# Exploring a minibinder against an Alicyclobacillus ring nuclease protein

The target was a CRISPR system ring nuclease SSO1393-like domain-containing protein from Alicyclobacillus, possibly represented here by a single domain. Its site combined β-strands with neighbouring helices and loops.

Target sequence: MSAWNGIPKEQWGEHAYPQLVANLTAYPHRSVEMSIYRGAQNVPAYKKDYIEHHLLVPDSHEAVLAAKAIQQVTEEQGGECIFNEKQDRIQGLDPYDSVAFLRKGLPSFLERIHKIVDEEFPNDPNDPTVLINVTSGYKAITPYTSAMAFIYHLPLIYKYEQSPSILVMHPLPFELDTRVVEANYEVFAHLRYGANVGEWKDRAEYQRLLRLGYIDEVDDVCALNGTGSLLLFAFEHDAAVVDMTKEVKEAVINSSELRDRIFKFARDPQLRESKTELKNGHFVFDDGDNPYRLFYEKGIVQRVYAAYANHDEYERQLRRPKAHRYAYERVKVVRTGDGYDVEELWSPSVRS

Starting 94-residue minibinder: MEFFDYLKKKYNEFKRRSDDFDGGDEDRELREEILEEAEEIIERMEEAMENGDDGDEEELEELLEELFKKLVELIIFVFHDIFIISIPKPKKES

Folding the sequences together gives this model.
């Protein structure tokens, strides 16, 4: 009686997995992923290091199954391979579904790379600590991953299956001009994950960016295209945009610790959402390693009206009712080598 | 046979994606051999079904199992959905 007779369709992965592991074990040289692991260990610049391989996959059963098998076989052979099913499985990463790809897949994929690069190592164009592999992955996304490598000044690696060595391409010494993002930040930030065309079609800022080629429309959805997304991520690599009252701005200028809190608060919506509590009508952000608590109003650009490290000042602010409105000034907090700079921005949206 | 229809759908998907494979001549030749073998199994199954030939049920099931194994073999060649970031680290002190 065949082992395949009576297998439910939805359980195929469980029956395929042992065979996949056996195939990868028997023919590791035929796996692009395993070949990259071995080739990267031979790059002279890294011969004194070990190399961790971090896998990102689309949200498909086969891709997850393959990543798990590659991880298992790599680790059984003494290597290190990281695959986190919650963070490294990218929803919507399907070039055959244009709406899902534009609205969710590509932005989420680029954002995951951005977080890996930003959190693992400082970006140093003269001593890169992250290698972008362009040998594997969808060919449709390779231009975007290559562009991100150039933006972050990271080397690209590529291995032909029969080549004895890894090709390393260092990034060109250029920087993108991101002033268009600064001038139109609300549009870029709002369209990061797409919006309905009808919401935006009559706005002058939108029409300008559409004519410049930074926005695509598919059916009833508009979103940043690849170029627009790359510009946004290039800008956000070093900068955060936030509105502040004059009092908060003066405090930010005078405290490196508060500048750090504001920078991280402004650019990470997931952290912001998880570390904000509604207390006595105030949204209060507090993330444990920095003493400053931020009182703010939510929006496309966050609006901070109070910031205190001192517990008594914090409690006093918390007990006051929120004002009817606050006068905000838009600022950009720019990450430098040693800290952060603060720049004032003009904003056409000066409404209360 | 719903299982066979599912495997044909997977074969066509893998064949389509295999056109994006950027490998050496030896791996291309092996991949094409596996695809040809899978196609032959599919054609034999389709001919039996079209002609109303019930055939030996055990033989048809063996062909189905063989087709499944060929598809699993293709995963390592045509499953280029995986993106890799390589992170050099200082050696761990033992």
């Amino acid at each position: 009686m065949s082992a395949w007779n009576g297998i439910p369709k939805e359980q195929w992965g469980e029956h395929a997995y042992p065979q996949l592991v056996a195939n990868l074990t028997a023919y590791p040289h035929r796996s692009v992923e395993m070949s990259i692991y071995r080739g990267a260990q031979n790059v002279p610049a890294y011969k004194k290091d070990y190399i961790e391989h971090h896998l990102l996959v689309p949200d498909s059963h086969e891709a997850v199954l393959a990543a798990k098998a590659i991880q298992q076989v790599t680790e059984e052979q003494g290597g290190e391979c990281i695959f986190n099913e919650k963070q490294d499985r990218i929803q919507g990463l399907d070039p055959y579904d244009s709406v899902a790809f534009l609205r969710k897949g590509l932005p989420s994929f680029l954002e995951r790379i951005h977080k890996i690069v930003d959190e693992e190592f400082p970006n140093d164009p003269n001593d890169p600590t992250v290698l972008i592999n362009v040998t594997s992955g969808y060919k449709a996304i390779t231009p975007y991953t290559s562009a991100m490598a150039f933006i972050y000044h990271l080397p690209l690696i590529y291995k032909y299956e029969q080549s004895p060595s890894i090709l390393v391409m260092h990034p060109l010494p250029f920087e993108l001009d991101t002033r268009v993002v600064e001038a139109n930040y609300e549009v870029f930030a709002h369209l990061r994950y797409g919006a309905n065309v009808g919401e935006w079609k009559d706005r002058a800022e939108y029409q300008r960016l559409l004519r410049l080629g930074y926005i695509d429309e598919v059916d009833d959805v508009c979103a940043l295209n690849g170029t627009g997304s790359l510009l946004l991520f290039a800008f956000e690599h070093d900068a955060a945009v936030v509105d502040m009252t004059k009092e908060v701005k003066e405090a930010v200028i005078n405290s490196s610790e508060l500048r750090d809190r504001i920078f991280k608060f402004a650019r990470d919506p997931q952290l912001r959402e998880s570390k904000t509590e509604l207390k006595n009508g105030h949204f209060v952000f507090d993330d444990g390693d920095n003493p400053y608590r931020l009182f703010y109003e939510k929006g496309i650009v966050q609006r901070v009206y109070a910031a205190y490290a001192n517990h008594d000042e914090y409690e006093r602010q918390l007990r006051r009712p929120k004002a009817h409105r606050y006068a905000y000034e838009r600022v950009k907090v720019v990450r430098t080598g040693d800290g952060y700079d603060v720049e004032e921005l003009w904003s056409p949206s000066v409404r209360s | 046979m719903e299982f066979f229809d599912y495997l044909k759908k997977k074969y066509n998907e893998f064949k389509r994606r295999s056109d994006d494979f950027d490998g050496g001549d030896e791996d291309r030749e092996l991949r094409e051999e596996i695809l040809e073998e899978a196609e032959e199994i599919i054609e034999r199954m389709e001919e039996a079904m079209e002609n109303g030939d019930d055939g030996d049920e055990e033989e048809l099931e063996e062909l189905l199992e063989e087709l499944f194994k060929k598809l699993v073999e293709l995963i390592i060649f045509v499953f280029h959905d995986i993106f890799i970031i390589s992170i050099p680290k200082p050696k761990k002190e033992s």

All structures and outcomes here are computed predictions, unverified by experiment. Each variant was made from the best binder so far, called the parent sequence.

## 1. Phe79Arg/Ile84Ser

Binder loop residue Phe79 touched target Glu62, Ala63 and Ala66, while Ile84, on the binder's strand, met target Glu33, Ile36, His53 and Asn133. With Phe79Arg/Ile84Ser, the predicted outcome for binding was no real change, and the parent sequence stayed.

Arg79 found no steady partner, but Ser84 kept the backbone hydrogen bond to target Asn133 and added another through its side chain, perhaps offsetting lost packing.

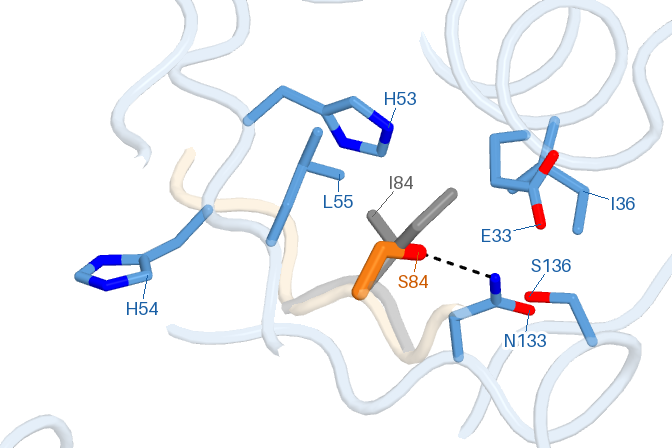
Ile84Ser, with the old side chain gray, the new one orange, and target residues including Glu33, His53 and Asn133 blue. Each close-up shows one of several predicted models, with close polar atoms joined by dashes; the discussion ignores those that don't recur across predictions.

## 2. Glu61Arg/Phe68Tyr/Phe83Leu/Pro90Leu

In the binder's third helix, Glu61 touched target Ser2, and Phe68 touched target Trp4, Trp12 and Ala16. Strand residue Phe83 met target Leu56, Phe109 and Thr145, while Pro90 grazed the target. Carrying these replacements, the binder was essentially unchanged in predicted binding, and none was kept.

Arg61 reached target Trp4, Tyr68 hydrogen-bonded to the target backbone, and Leu90 met target Lys48. Leu83 retained its neighbours and added target Ile113, suggesting that this pocket did not require a ring.

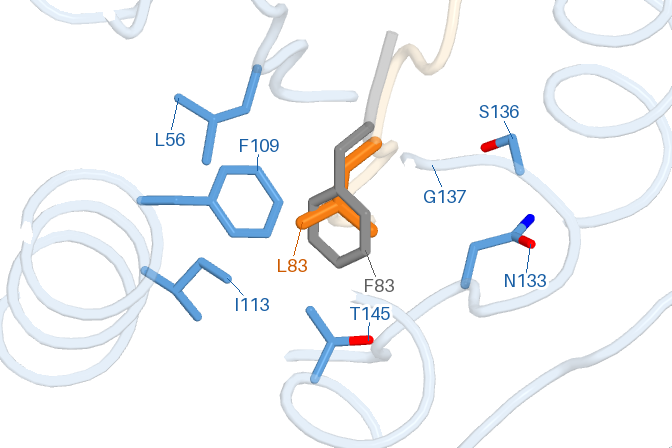
Phe83Leu among target Leu56, Phe109, Ile113 and Thr145.

## 3. Phe21Tyr/Lys89Arg

Binder loop residue Phe21 had no steady contact. Lys89, ending the strand, lay against target Tyr50 and formed salt bridges with target Glu52 and Glu120. Phe21Tyr/Lys89Arg greatly improved predicted binding and became the parent sequence.

Tyr21 also lacked a steady partner, and Arg89 kept lysine's contacts. Elsewhere, binder Lys10 gained contact with target Trp12, but such small shifts did not explain so large a gain.

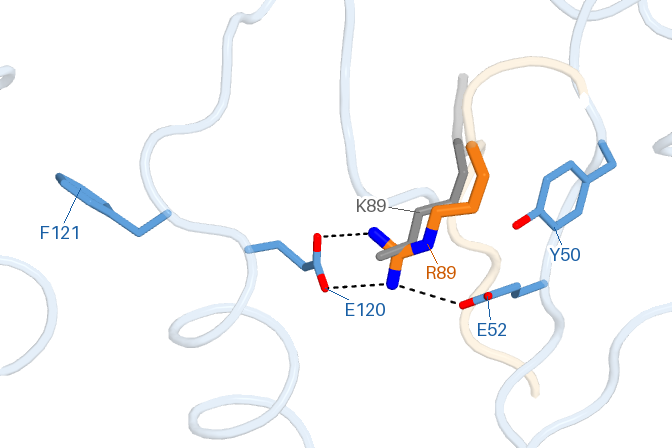
Lys89Arg beside target Tyr50, Glu52 and Glu120.

## 4. Leu64Ile/Glu73Gln/Phe79Asp/Ser86Leu

Binder Leu64 touched target Trp4, Glu73 skimmed target Asn23 and Arg30, Phe79 met target Glu62 and Ala63, and Ser86 hydrogen-bonded to target His53. Together, the replacements were predicted to be detrimental to binding and were dropped.

Leu86 gained hydrophobic contacts but lost the His53 bond, Gln73 remained peripheral, and Ile64 and Asp79 lost their partners. Placing aspartate near acidic target Glu62 may have contributed.

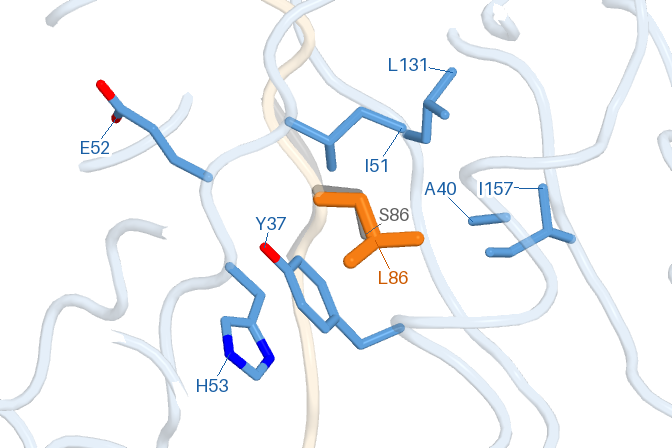
Ser86Leu among target Ile51, His53, Leu131 and Ile157.

## 5. Glu26Tyr/Lys92His

Binder loop residues Glu26 and Lys92 touched target Glu161 and Tyr50, respectively. When Glu26Tyr/Lys92His was introduced, modelled binding was left essentially unchanged, so the parent sequence remained.

Tyr26 spread onto target Val32 and Thr135, while His92 had no lasting contact. The gain and loss may have cancelled.

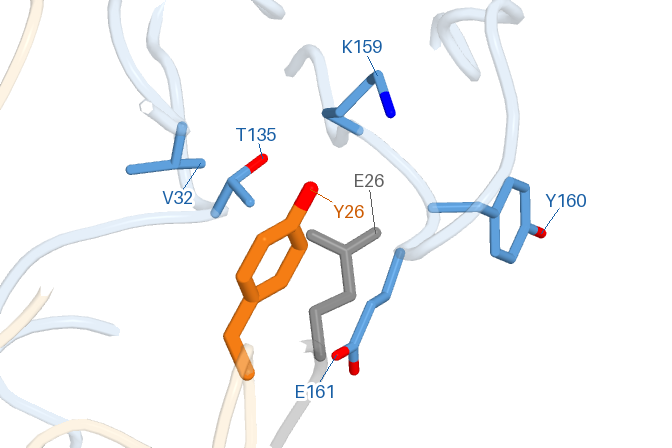
Glu26Tyr near target Val32, Thr135 and Glu161.

## 6. Glu57Gln/Lys91Gly

Binder Glu57, in the third helix, had no steady partner, and Lys91, in the tail, touched target Lys48. Against the parent sequence, this variant tied in predicted binding and was set aside.

Gln57 stayed out of contact, while Gly91's backbone hydrogen-bonded to target Asp49. Neither original side chain appeared essential.

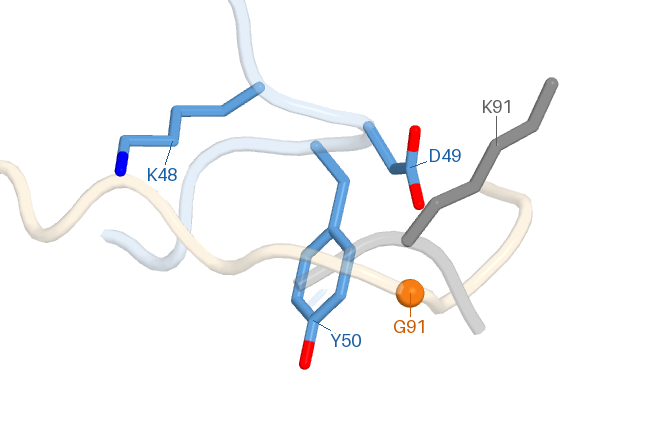
Lys91Gly beside target Lys48, Asp49 and Tyr50.

## 7. Phe14Tyr/Glu61Asp/Ile84Gln/Pro88Val

Phe14, in the binder's first helix, touched target Glu62, and Glu61 met target Ser2 and Ala3. Along the strand, Ile84 lay against residues including target His53, and Pro88 against target Thr129 and Leu131. The predicted outcome for binding was an improvement, making this variant the parent sequence.

Tyr14 hydrogen-bonded to target Glu62, and Asp61 to target Ser2 and the backbone of Ala3, Trp4 and Asn5, as suits an aspartate capping a helix. Gln84 traded target Ile36 for Leu55. Val88, having the amide hydrogen that proline lacks, paired with the backbone of target Thr129. The added bonds plausibly helped, though no replacement was tested alone.

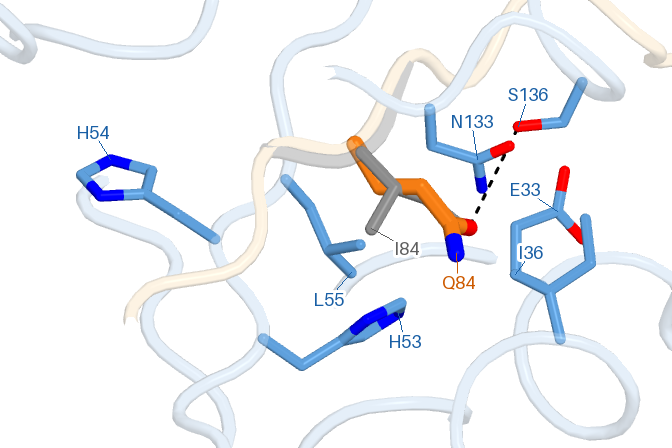
Ile84Gln among target Glu33, His53, Leu55 and Asn133.

## 8. Lys10Met/Arg89Asp

Binder Lys10, in the first helix, touched target Trp12 and formed a salt bridge with target Glu62; Arg89 bridged to target Glu52 and Glu120. Carrying Lys10Met/Arg89Asp, the binder was severely impaired in predicted binding and was discarded.

Met10 lost steady contact, and Asp89 kept only its backbone pairing. Losing salt bridges at both sites, while adding an acid near glutamates, was a likely cause.

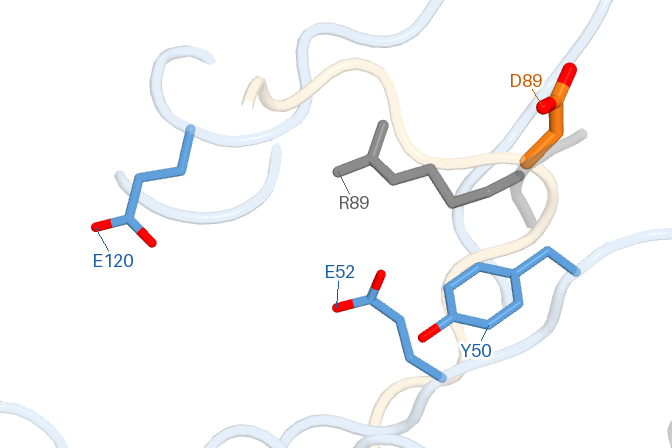
Arg89Asp beside target Tyr50, Glu52 and Glu120.

## 9. Glu26Tyr/Ile85Pro

Binder Glu26's backbone bonded to target Glu161. Mid-strand, Ile85 paired with target His54 and nestled against target Ile113, Ile116 and Ile132. Glu26Tyr/Ile85Pro weakened predicted binding and was not kept.

Tyr26 still touched target Glu161, but the binder shifted, and Pro85 lost the His54 pairing and met different neighbours. Since Tyr26 was tolerated in variant 5, proline's disruption of the strand was the likelier cause.

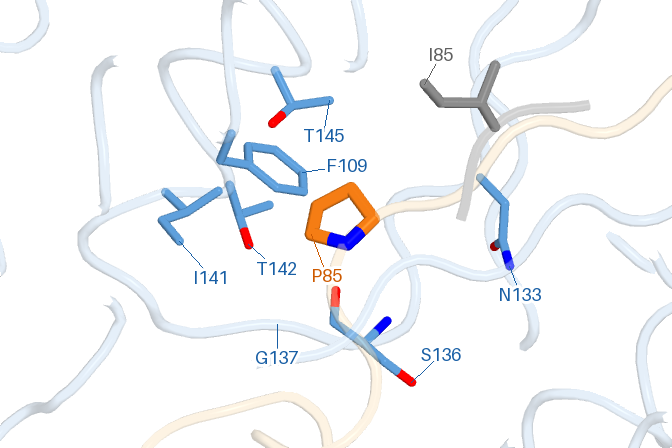
Ile85Pro near target Phe109, Ile141 and Thr145, with the old binder laid onto the new pose.

## 10. His80Pro/Gln84Met

Binder loop residue His80 paired with the backbone of target Gly137, and Gln84 with that of target Asn133. His80Pro/Gln84Met was predicted to be neutral for binding and was not adopted.

Both bonds survived, and Met84 added contact with target Ile36. Proline probably fitted here because its carbonyl could still accept a hydrogen bond.

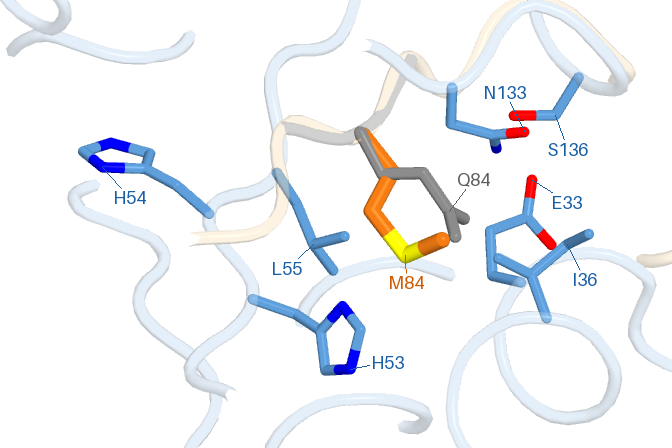
Gln84Met among target Glu33, Ile36, His53 and Asn133.

## 11. Arg89Lys/Lys91Gly

Binder Arg89 bridged to target Glu52 and Glu120, while Lys91 touched target Lys48 and Asp49. When Arg89Lys/Lys91Gly was introduced, computed binding stayed about level, and the parent sequence stood.

Lys89 kept the Glu52 salt bridge but not the other, and Gly91 only brushed its neighbours. This cautioned against crediting arginine alone for variant 3.

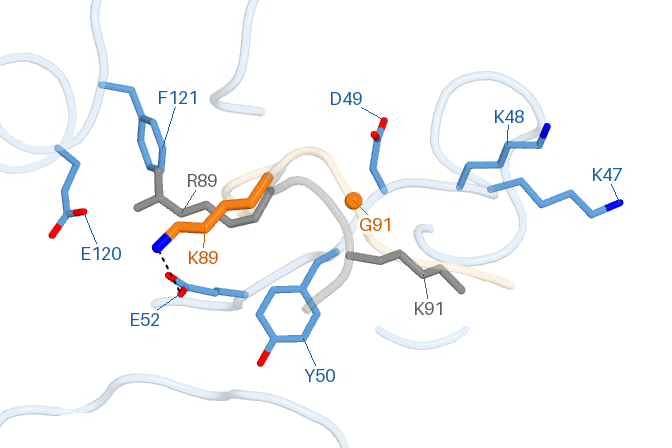
Arg89Lys/Lys91Gly near target Lys48, Asp49, Glu52 and Glu120.

## 12. Ser86Tyr/Arg89Val

Binder Ser86 paired with target Leu131, and Arg89 held its salt bridges to target Glu52 and Glu120. The predicted binding comparison was a tie, leaving the parent sequence in place.

Val89 lost the bridges but retained its backbone pairing. Tyr86 reached target Ile36, Ile51 and Ile157, among others, and bonded to the backbone of target Tyr37. Either that compensated, or the bridges mattered little.

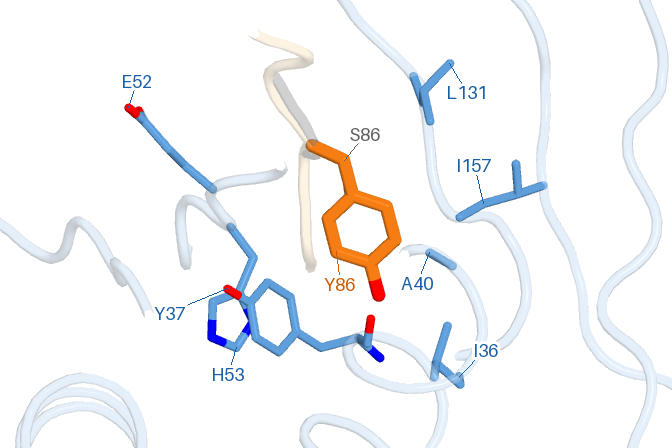
Ser86Tyr among target Ile36, Tyr37, Leu131 and Ile157.

## 13. Lys10Leu/Asp22Gln/Gln84Leu/Arg89Tyr

Binder Lys10 and Arg89 held their salt bridges, loop residue Asp22 grazed target Lys139, and Gln84 lay against target Glu33, His53, Leu55 and Asn133. The predicted outcome for binding was a steep decline, and the variant was dropped.

Gln22 settled against target Lys139, Leu84 kept its neighbours, and Tyr89 hydrogen-bonded to target Glu52, but both sites lost their salt bridges. Because position 89 had tolerated valine, losing Lys10, as in variant 8, was the stronger suspect.

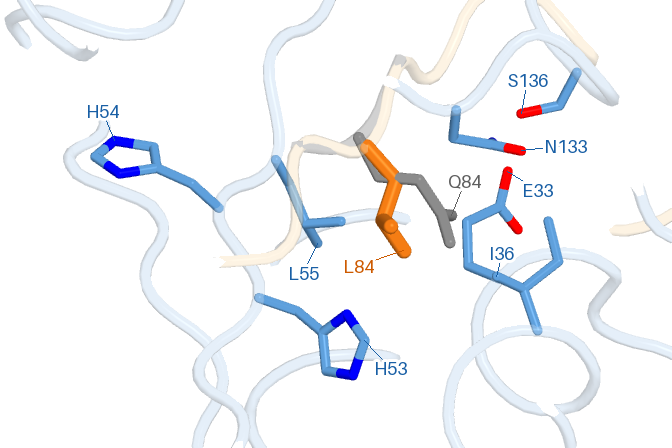
Gln84Leu among target Glu33, His53, Leu55 and Asn133.

## 14. Phe83Leu/Gln84Thr

Binder Phe83 touched target Leu56 and Phe109, while Gln84's neighbours included target Glu33 and Leu55. Carrying Phe83Leu/Gln84Thr, the binder was about unchanged in modelled binding, and neither replacement was retained.

Leu83 added target Ile113 and Thr145. Thr84 lost those two neighbours of glutamine but hydrogen-bonded to target Tyr37. Preserved backbone pairing may explain the tolerance.

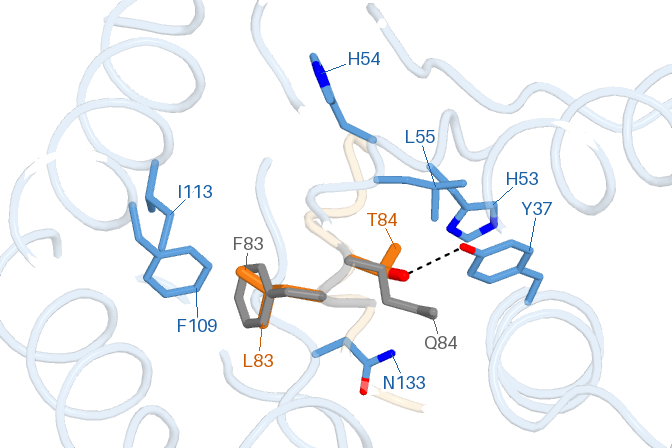
Phe83Leu/Gln84Thr near target Tyr37, His53, Phe109 and Ile113.

## 15. Asp22Gln/Asp61Asn/Ile76Tyr/Phe83Trp

Binder Asp22 grazed target Lys139, and Asp61 bonded to the target's first helix. Ile76, in the third helix, met target Leu24, Arg30, Ser31 and Ile70, while Phe83 touched target Leu56 and Phe109. These replacements were predicted to be detrimental to binding and were discarded.

Gln22 touched target Lys139, and Asn61 retained only a bond to target Trp4's backbone. Tyr76 and Trp83 reached additional residues, so the thinner hydrogen-bond network or crowding by larger rings may have outweighed the extra packing.

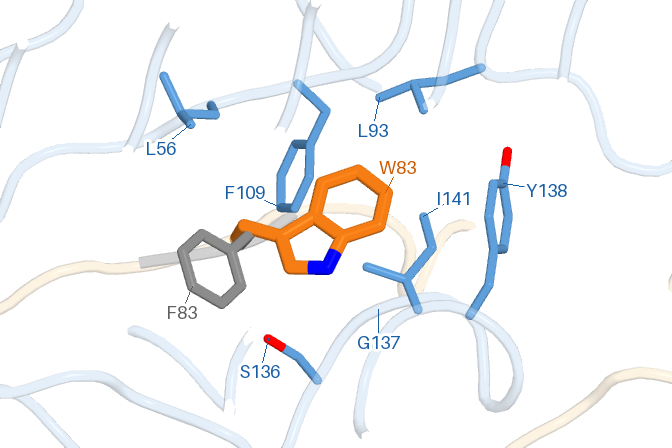
Phe83Trp among target Leu56, Leu93, Phe109 and Tyr138.

## 16. Tyr14Lys/Asp81Leu

Binder Tyr14 leaned on and hydrogen-bonded to target Glu62, while loop residue Asp81 touched target Pro58 and Tyr138. When Tyr14Lys/Asp81Leu was introduced, predicted binding was greatly weakened, and the parent sequence stayed.

Lys14 formed a salt bridge with target Glu62, and Leu81 kept aspartate's neighbours. Binder Ile76 lost target Leu24 and Ser31, but the contacts did not clearly explain the size of the decline.

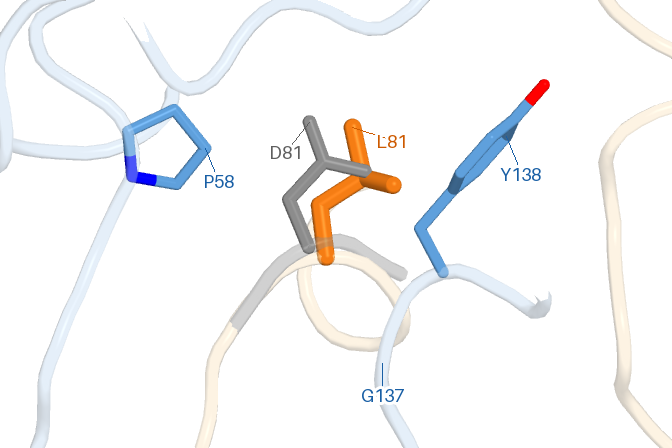
Asp81Leu beside target Pro58, Gly137 and Tyr138.

## What this target wants from a binder

The best design was variant 7, with far better predicted binding than the start. It carried Phe14Tyr/Phe21Tyr/Glu61Asp/Ile84Gln/Pro88Val/Lys89Arg.

Final sequence: MEFFDYLKKKYNEYKRRSDDYDGGDEDRELREEILEEAEEIIERMEEAMENGDDGDEEELDELLEELFKKLVELIIFVFHDIFQISIVRPKKES

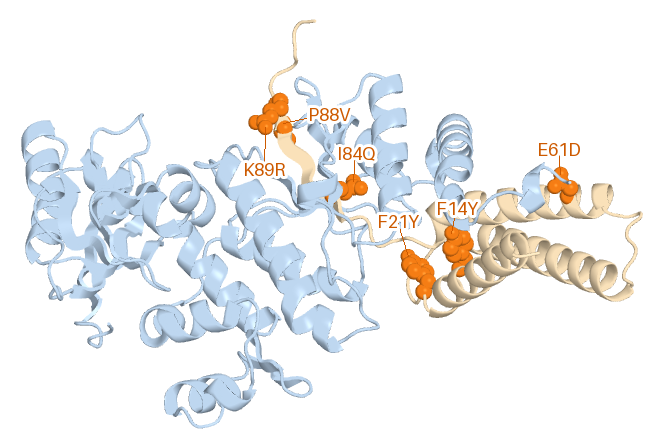
The final complex, with the target pale blue, the binder pale orange, and side chains differing from the start as orange spheres.

The predictions favored a binder strand at positions 83–89 that paired with target strands on both sides, with hydrophobic side chains at 82, 83 and 85 and valine at 88. Position 84 accepted polar and nonpolar residues, and 89 tolerated lysine or valine as well as arginine in the combinations tried.

On the binder's helices, the predictions favored Lys10 and Tyr14 facing target Glu62, and Asp61 hydrogen-bonding to the start of the target's first helix. Hydrophobic residues at 64, 68, 72, 75 and 76 supplied packing.

They argued against proline at 85, acids at 79 or 89 near target glutamates, uncharged replacements for Lys10, and Tyr14Lys/Asp81Leu. Since replacements always came in groups, these individual preferences remain inferences. Extra packing alone did not reliably improve predicted binding.